A tyrosine in a short helix near the start of the target's chain is the landmark of this site. Beyond it, the chain runs through a glycine and an alanine into a proline-bearing loop, with further helices and loops nearby. The target is a chorismate--pyruvate lyase family protein from Motilimonas, and the binder is a 76-residue miniprotein with two helices.

Target sequence: MSPLSLTTYLQGAFPLGADASWQVHTQQPDLPVGLLDWLTDSGSLTARLIANSRDFHVHVIGQAFLCASEQEQQALALSPHYIATSEHLIREVLLCCDGAPWVYARTVIPVSTLTGEEQKLAQLGEQPLGATLFNSPNMTREDLVIAALPEDANIVAAVKAVSELPTVGLWGRRSLFHLANKPLLVHEIFLPSALAYRPNHQDKHSTGE

Starting binder sequence: RDEAEAEFIVLLRIIFRNFDQQLRSILSNFRRRVAGGSADDREEHERIFNEALERLLDRFLARINRAYEQYLEQLQ

Here is the predicted structure of the unmutated complex.
Amino acid sequence: MSPLSLTTYLQGAFPLGADASWQVHTQQPDLPVGLLDWLTDSGSLTARLIANSRDFHVHVIGQAFLCASEQEQQALALSPHYIATSEHLIREVLLCCDGAPWVYARTVIPVSTLTGEEQKLAQLGEQPLGATLFNSPNMTREDLVIAALPEDANIVAAVKAVSELPTVGLWGRRSLFHLANKPLLVHEIFLPSALAYRPNHQDKHSTGE
Amino acid sequence: RDEAEAEFIVLLRIIFRNFDQQLRSILSNFRRRVAGGSADDREEHERIFNEALERLLDRFLARINRAYEQYLEQLQ
Repeated sequence: MSPLSLTTYLQGAFPLGADASWQVHTQQPDLPVGLLDWLTDSGSLTARLIANSRDFHVHVIGQAFLCASEQEQQALALSPHYIATSEHLIREVLLCCDGAPWVYARTVIPVSTLTGEEQKLAQLGEQPLGATLFNSPNMTREDLVIAALPEDANIVAAVKAVSELPTVGLWGRRSLFHLANKPLLVHEIFLPSALAYRPNHQDKHSTGE
Repeated sequence: RDEAEAEFIVLLRIIFRNFDQQLRSILSNFRRRVAGGSADDREEHERIFNEALERLLDRFLARINRAYEQYLEQLQ
């Protein structure tokens, strides 16, 4: 399945959502070292994807002002700076490497965060969010949690419907980011084609450590 | 074709699940605002709720129509 065909299918379902049983990695079963390294990497995922591919593209599934899920609102409320709101900018994208979708990403931005310089987050188009986040001098990332996606998660069901790749045991992560002390959530779900699932692979980011 | 129909049914189930999740969030937000507000604010809370519900219904119907169009395109 090409990234464009999957993108078109997912656009019909936008928004997908990313609710899961998010836990710190020490509360999860033992995972392959490679997969765990990708899930717990403190660096820019975008930079790592670029370093491990010859071609990198962002395909937008959708972007709209919607209400975040209860789970997402609870996660945002862990920030002392969160202002409760019924309206969040929801952005869902595929991060595609070498002609294959490796990551489904869902970003949840309260409208209170979209003030000042951070209003540019609403205008990213097909630019990667990671570049904006990690190039910002006042960025912090906290509360990194990981989860196996439930079999009935919308992204799992969609990939299974249009792809012959195995979808059992897909993993993702969620981070609470702050830009200028204003919170947002980022979810990153590794899809079946992702390098994170390949056994015995030594990627460029992990070498030399 | 059987594959096109299966993809369409999965897409519909996702759209309905999204509608349910969004509706629950809109209702939960309305209940919180009403419980925390004065009588003077109630008309404003009801207006916000009705506008959110109307937008949700419009998006839901548009998603259903788009999903059906995608299904028909696969049959060609």

Every structure and effect described here comes from a computed prediction of the interface, and none is measured. In the starting model, the binder's first helix runs from the target's Tyr9 past Pro15 to Cys67 and Glu70, while the second lies beside the target's Thr8 and Leu66. Each variant is made from the best design so far and compared with it. Replacements always refer to the binder.

Swapping in Arg63Gln is predicted to leave the design a stronger binder. Arg63, on the second helix, only grazes the target's Gln11, Gly12 and Phe14, whereas glutamine hydrogen-bonds to the backbone of Gly12 and Phe14. Exposed backbone offers polar groups in fixed positions, and the shorter, neutral amide probably fits their spacing better. Gln63 is carried forward.

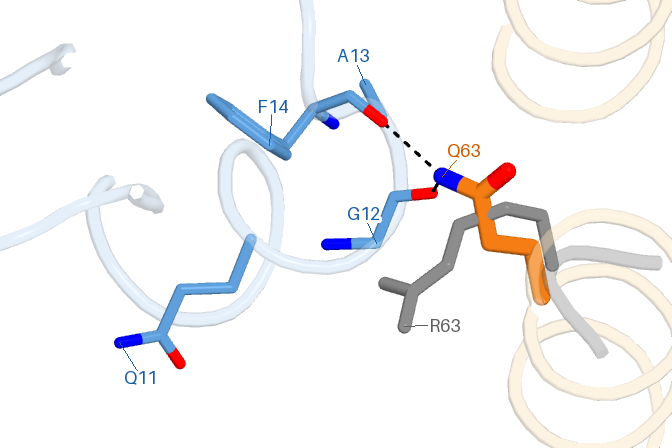
Arg63Gln beside the target's Gln11, Gly12, Ala13 and Phe14, with the old side chain gray, the new one orange and target residues blue. Here and below, any dashes link polar atoms that lie close in one sampled model; the description keeps to bonds found in a majority of the models.

The predicted interaction between the target and the Ile14Val+Arg55Met variant suffers greatly. Ile14, on the first helix, normally rests against the target's Ala13, Asn154 and Ala158, and Arg55, on the second, forms a salt bridge with the target's Glu87. The variant has no reliable modelled placement, so its contacts cannot be read. Valine is a carbon shorter and methionine has no charge, so either could be responsible. Both are discarded.

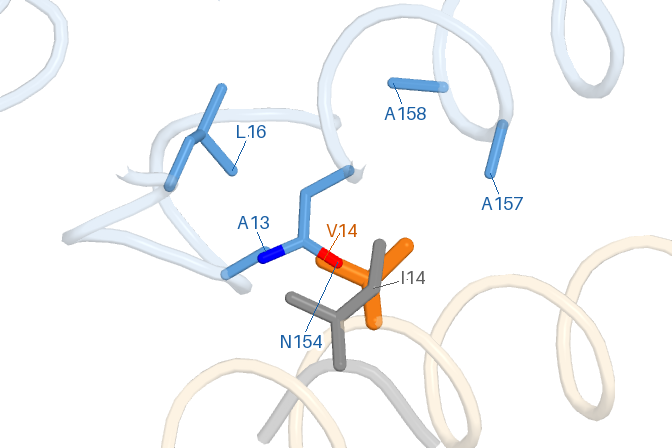
Ile14Val among the target's Ala13, Leu16, Asn154, Ala157 and Ala158.

Variant Glu7Gln+Gln21Glu, set against the target, shows a predicted gain in affinity. Both positions are on the first helix. Gln7 keeps the glutamate's backbone hydrogen bond to the target's Tyr9 and its contact with Val162. It also lies against Tyr9 and Ala161 and hydrogen-bonds to the Ala161 backbone, plausibly because an amide can donate a bond where a carboxylate cannot. Position 21 has no lasting contact in either form, and the binder's Glu3 comes near the like-charged Glu164 of the target. The new contacts point to Gln7, but the replacements are not tested separately. Both are kept.

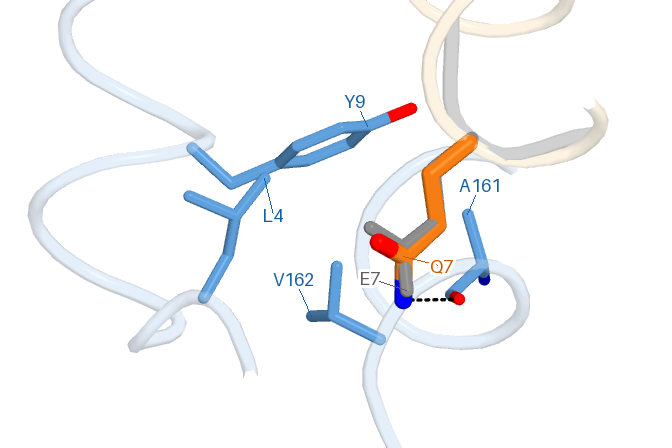
Glu7Gln with the target's Leu4, Tyr9, Ala161 and Val162.

With Gln63Val, predicted binding comes out weaker than for the best design so far. Valine cannot make the side-chain hydrogen bonds to the backbone of the target's Gly12 and Phe14, and it merely brushes Gly12. Elsewhere the binder's Arg32 gains a salt bridge with the target's Glu70 and its Arg59 meets the target's Leu66, while its Arg17 loses a bond to the target's Asn154. The gains apparently do not make up for the losses, and Gln63 stays.

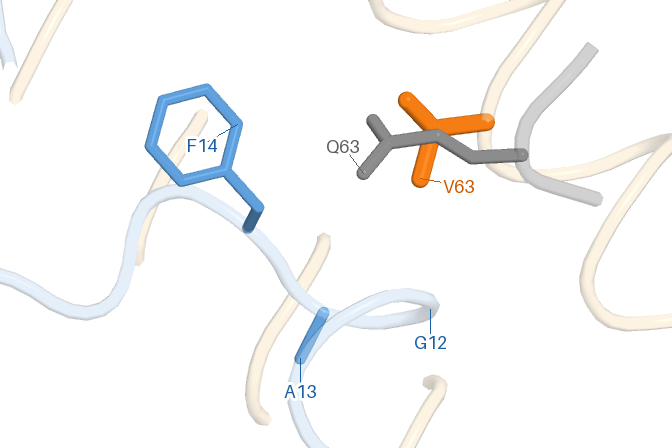
Gln63Val next to the target's Gly12, Ala13 and Phe14.

Gln70Glu renders the binder neither more nor less potent in the prediction. This residue, late in the second helix, makes only glancing contact with the target's Thr8 as either amide or acid, so the added charge probably has little to act on. A hydrogen bond from the binder's Arg33 to the target's Ser86 disappears without evident cost. The replacement is not adopted.

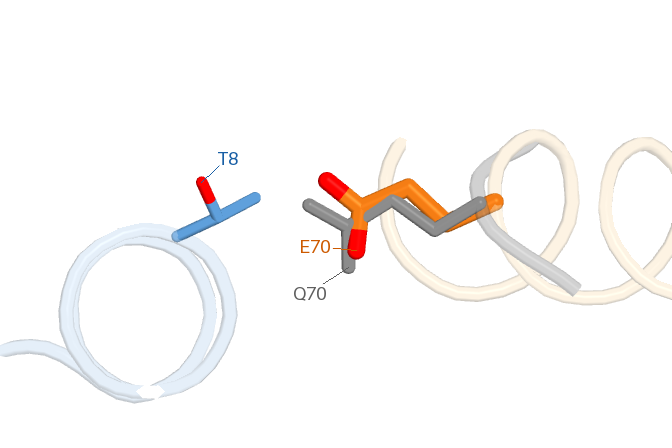
Gln70Glu near the target's Thr8.

The model suggests that Asn29Ile leaves affinity about where it was. Asn29, on the first helix, touches the target's Ser86, and isoleucine extends this contact to Cys67, Gln73 and Thr85. The binder's Gln22 and Ile26 also settle against the target's Cys67, although its Arg33 again loses the bond to Ser86. The broader contact brings no advantage, perhaps because a hydrocarbon gains little by covering a largely polar patch. Asn29 remains.

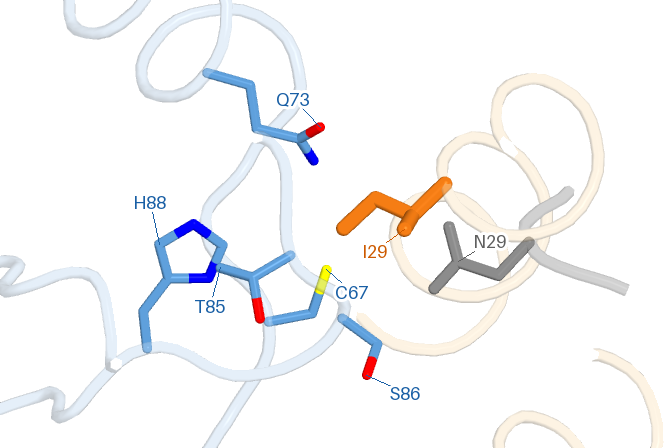
Asn29Ile among the target's Cys67, Gln73, Thr85, Ser86 and His88.

Swapping in Gln63Ile is expected to leave the design a much weaker binder. Isoleucine makes only slight contact with the target's Gly12 and Phe14, and the hydrogen bonds to their backbone are gone. The binder's Gln70 gains a bond to the backbone of the target's Thr8, while its Arg33 loses the one to Ser86. As with valine, a branched hydrocarbon seems a poor partner for polar backbone, though the contacts do not explain why this loss is larger. The variant is dropped.

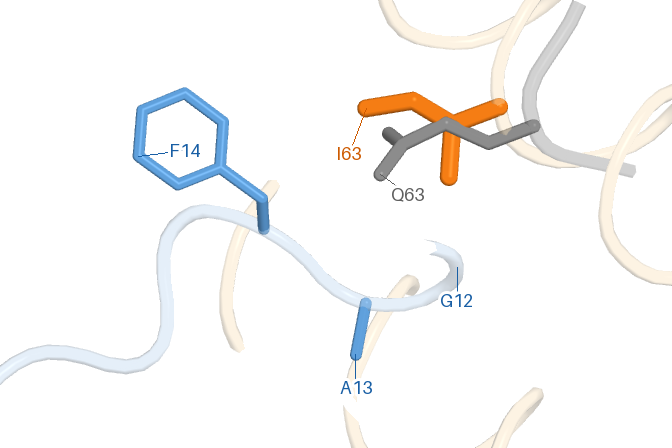
Gln63Ile next to the target's Gly12, Ala13 and Phe14.

The modelled interaction between the target and the Gln74Lys variant suffers. Gln74, near the end of the second helix, lies against the target's Met1 and Leu4, whereas lysine finds no stable partner. A charged tip may prefer solvent to these nonpolar side chains. A new bond from the binder's Gln70 to the backbone of the target's Thr8 does not rescue the variant, and Gln74 is retained.

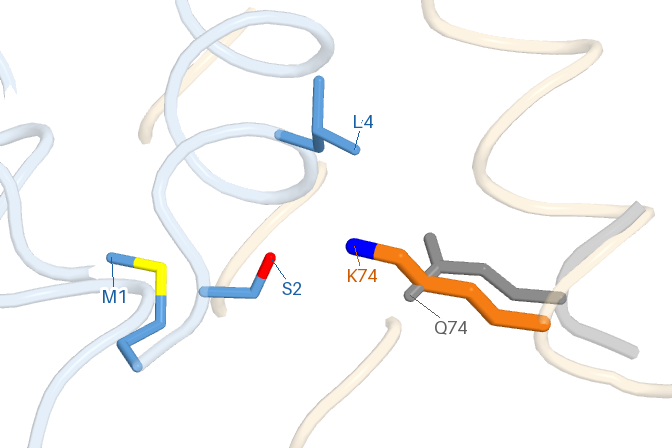
Gln74Lys by the target's Met1, Ser2 and Leu4.

Variant Gln22Tyr shows a computed loss in affinity. Gln22, midway along the first helix, hydrogen-bonds to the backbone of the target's Cys67. Tyrosine trades this bond for packing against Pro15, Leu66 and Cys67. The binder's Arg66 and Gln70 gain hydrogen bonds, but its Leu11 loses the backbone bond to the target's Tyr9, and its Asn18 no longer rests on the target's Pro15. The bulky ring may shift the helix enough to loosen these contacts. Gln22 stays.

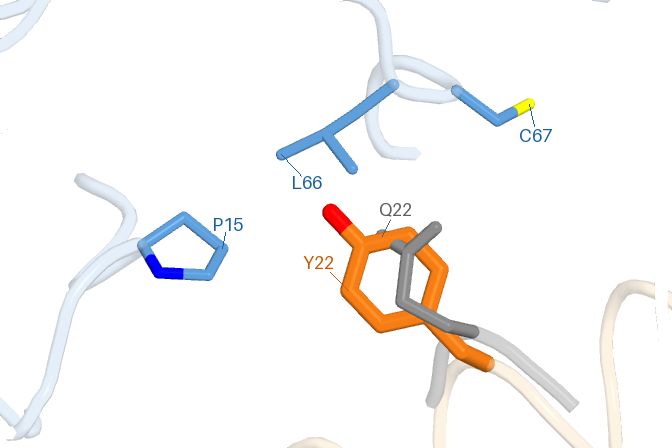
Gln22Tyr with the target's Pro15, Leu66 and Cys67.

With Arg1Val, predicted binding comes out about equal to that of the best design so far. Arg1, at the binder's free end, scarcely reaches the target's Met1, and valine makes no persistent contact. So peripheral a residue probably contributes little in either form, and the replacement is set aside.

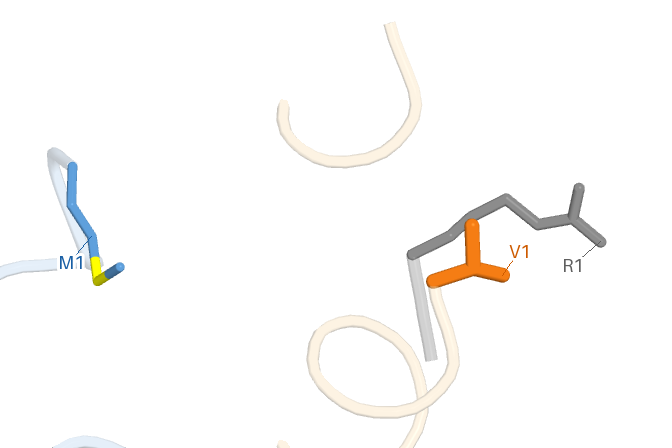
Arg1Val near the target's Met1.

Gln7Arg+Arg33Asn renders the binder neither more nor less potent, according to the prediction. Arg7 reproduces the glutamine's contacts with the target's Tyr9, Ala161 and Val162, including the bond to the Ala161 backbone, which suits the idea that a hydrogen-bond donor fits here. Asn33, farther along the first helix, gives up the arginine's bond to the target's Ser86. Both may be harmless, although opposing effects could cancel. Neither is kept.

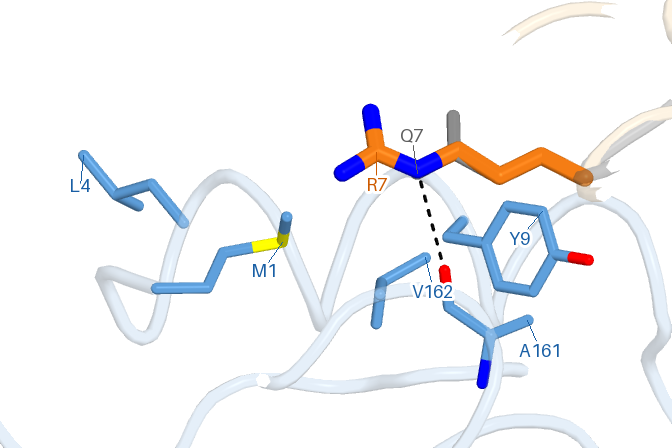
Gln7Arg with the target's Met1, Leu4, Tyr9, Ala161 and Val162.

The model suggests that Gln63Leu leaves affinity lower than before. Leucine is close to glutamine in size and does sit against the target's Gly12, but it cannot hydrogen-bond to the backbone there or at Phe14. Filling the space therefore seems insufficient without the polar groups. Gln63 is retained.

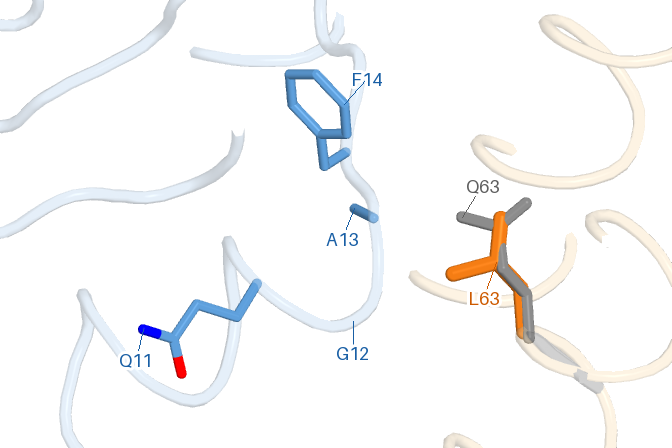
Gln63Leu beside the target's Gln11, Gly12, Ala13 and Phe14.

Swapping in Leu11Tyr+Arg17Gln is predicted to leave the design a far weaker binder. On the first helix, Leu11 normally nestles against the target's Tyr9, Gly12 and Ala13, with a backbone hydrogen bond to Tyr9. Arg17 bonds to the target's Asn154 and the backbone of Asp152. The variant yields no trustworthy arrangement on the target. Tyrosine may be too large for the leucine's niche, or glutamine too short to replace arginine, and the pair cannot distinguish these causes. Both are discarded.

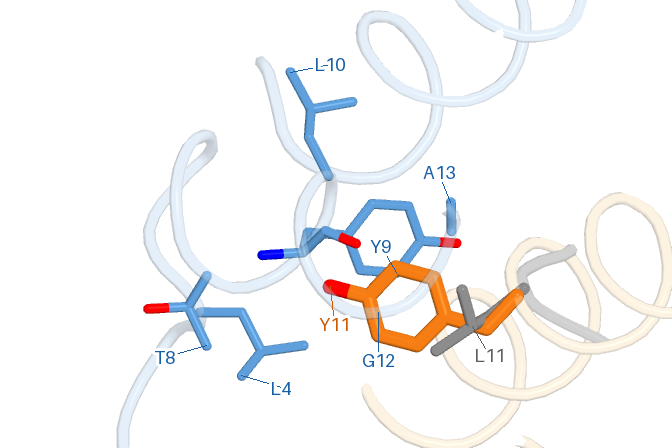
Leu11Tyr, with the variant laid onto the earlier design's pose, near the target's Leu4, Thr8, Tyr9, Leu10, Gly12 and Ala13.

The predicted interaction between the target and the Ala4Tyr variant is essentially unaffected. Ala4, early in the first helix, hardly meets the target's Met1, while tyrosine lies against it. The binder's Arg32 also gains a salt bridge with the target's Glu70. Packing against a chain end, which is often mobile, may be worth little. Ala4 remains.

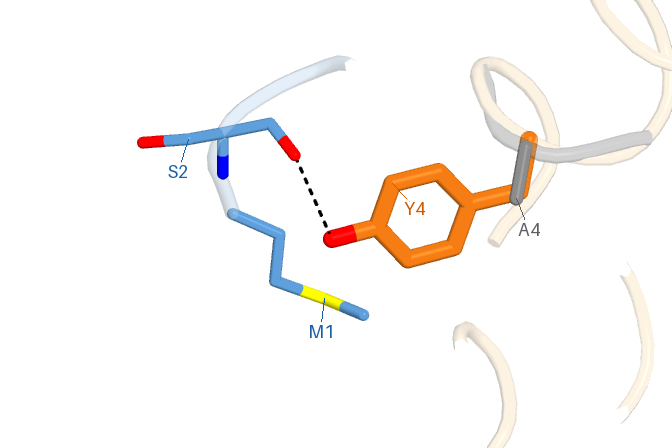
Ala4Tyr by the target's Met1 and Ser2.

Variant Gln63Met shows a predicted loss in affinity. Methionine touches the target's Ala13 but forfeits the bonds to the Gly12 and Phe14 backbone. The binder's Ser25 and Asn29 gain hydrogen bonds elsewhere, and its Arg17 loses one. Because methionine is flexible and unbranched, branching alone cannot account for the losses at this position, and the missing amide is the likelier common cause. Gln63 stays.

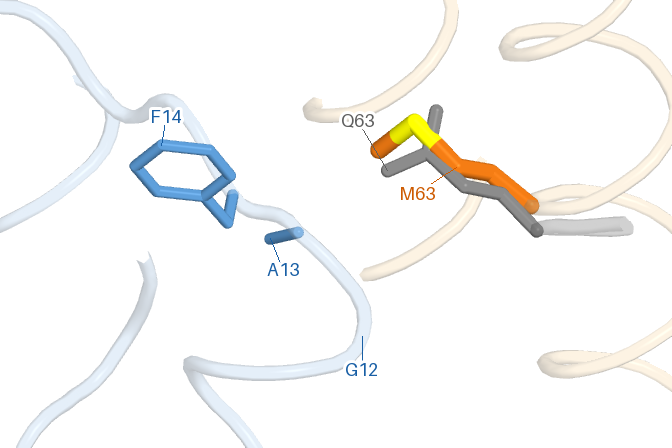
Gln63Met next to the target's Gly12, Ala13 and Phe14.

With Ala52Gln, computed binding comes out stronger than for the best design so far. Ala52, on the second helix, has no consistent contact, whereas glutamine just reaches the target's Cys67, Ser86 and Glu87. The binder's Gln22 also settles against the target's Leu66 and Cys67, and its Glu3 is no longer close to the target's Glu164. A longer polar side chain plausibly suits this polar loop, though such light contacts explain the gain only in part. Gln52 is carried forward.

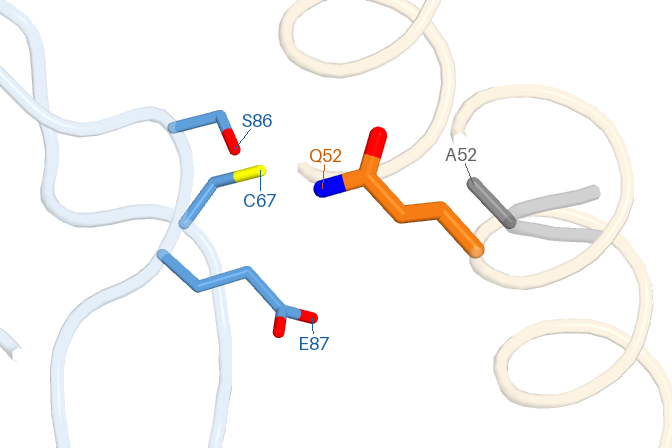
Ala52Gln with the target's Cys67, Ser86 and Glu87.

Asn18Ser+Ser25Gly+Ser28Ala renders the binder more potent in the prediction. All three replacements shrink side chains on the first helix. Ser18 keeps the hydrogen bond to the backbone of the target's Pro15 but gives up the asparagine's packing there and its bonds to Ala13 and Asn154. Gly25 exchanges the serine's contact with the target's Cys67 for a backbone hydrogen bond to Gln73. Ala28 rests on the target's Glu70, where serine had no regular partner.

Farther back along the helix, Ile14 gains contact with the target's Ala157 and Ala158, and Arg17 lies against Asp152 but releases Asn154. The binder's Gln7 and Leu11 each lose some packing. Smaller side chains may let the helix seat more closely, but no single replacement can be credited. All three are kept.

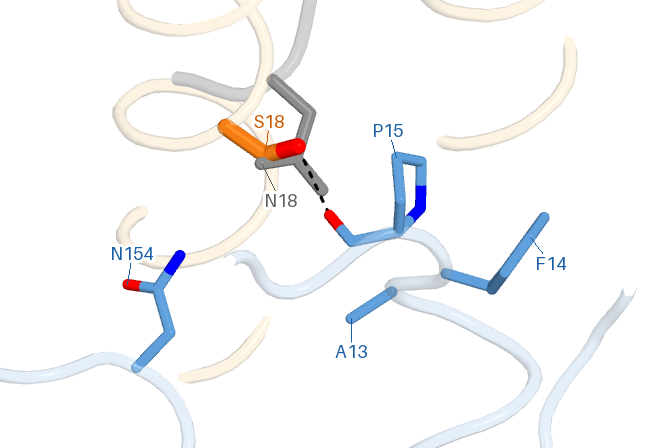
Asn18Ser among the target's Ala13, Phe14, Pro15 and Asn154.

The model suggests that Ala4Leu+Arg17Lys leaves affinity roughly where it was. Position 4 stays clear of the target with either side chain. Arg17 lies against the target's Asp152 and forms a salt bridge with it, while lysine touches Asp152 and Asn154 without the bridge. That ion pair may be dispensable when a long, basic side chain remains. Neither replacement is adopted.

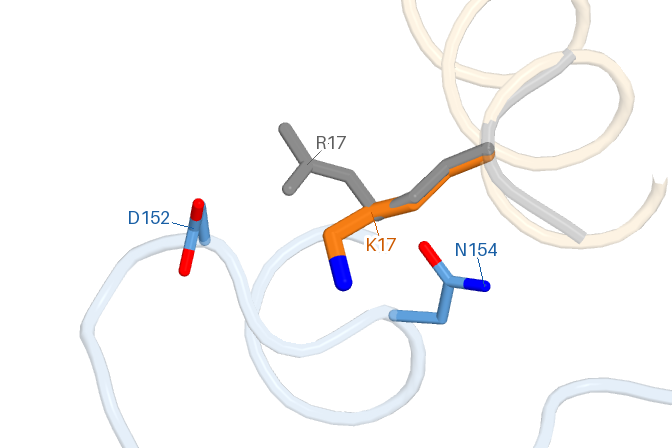
Arg17Lys beside the target's Asp152 and Asn154.

The best design overall carries Glu7Gln+Asn18Ser+Gln21Glu+Ser25Gly+Ser28Ala+Ala52Gln+Arg63Gln. It is predicted to bind far better than the starting design, and its interface is modelled with confidence.

Final binder sequence: RDEAEAQFIVLLRIIFRSFDEQLRGILANFRRRVAGGSADDREEHERIFNEQLERLLDRFLAQINRAYEQYLEQLQ

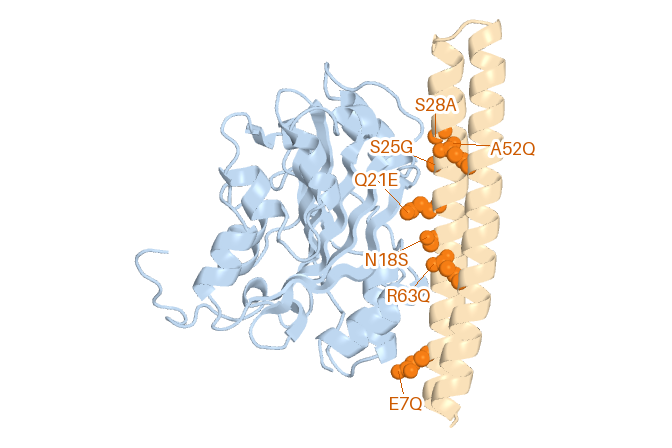
The whole final complex, with the target pale blue, the binder pale orange and the side chains that differ from the start as orange spheres.

The predictions favor, most clearly, a glutamine at binder position 63 that hydrogen-bonds to the backbone of the target's Gly12 and Phe14. Arginine, valine, isoleucine, leucine and methionine all fare worse there. On the first helix, Val10, Leu11 and Ile14 supply aliphatic packing against the target's Tyr9, Ala13, Ala157, Ala158 and Ala161. They are flanked by a donor at position 7, glutamine or apparently arginine, and a long basic residue at 17 facing the target's Asp152. Small residues at 18, 25 and 28 are favored as a group. On the second helix, Gln52 bonds to the backbone of the target's Ser86 in the final model, and Arg55 pairs with the target's Glu87.

The predictions argue against nonpolar side chains at 63, tyrosine at 22 and lysine at 74. They also warn against Ile14Val+Arg55Met and Leu11Tyr+Arg17Gln, although the harmful member of each pair is unknown. Extra hydrophobic contact at 4 or 29 brings no expected benefit. What this target appears to want is a close-fitting helix with a modest aliphatic patch, surrounded by polar side chains that reach its exposed backbone.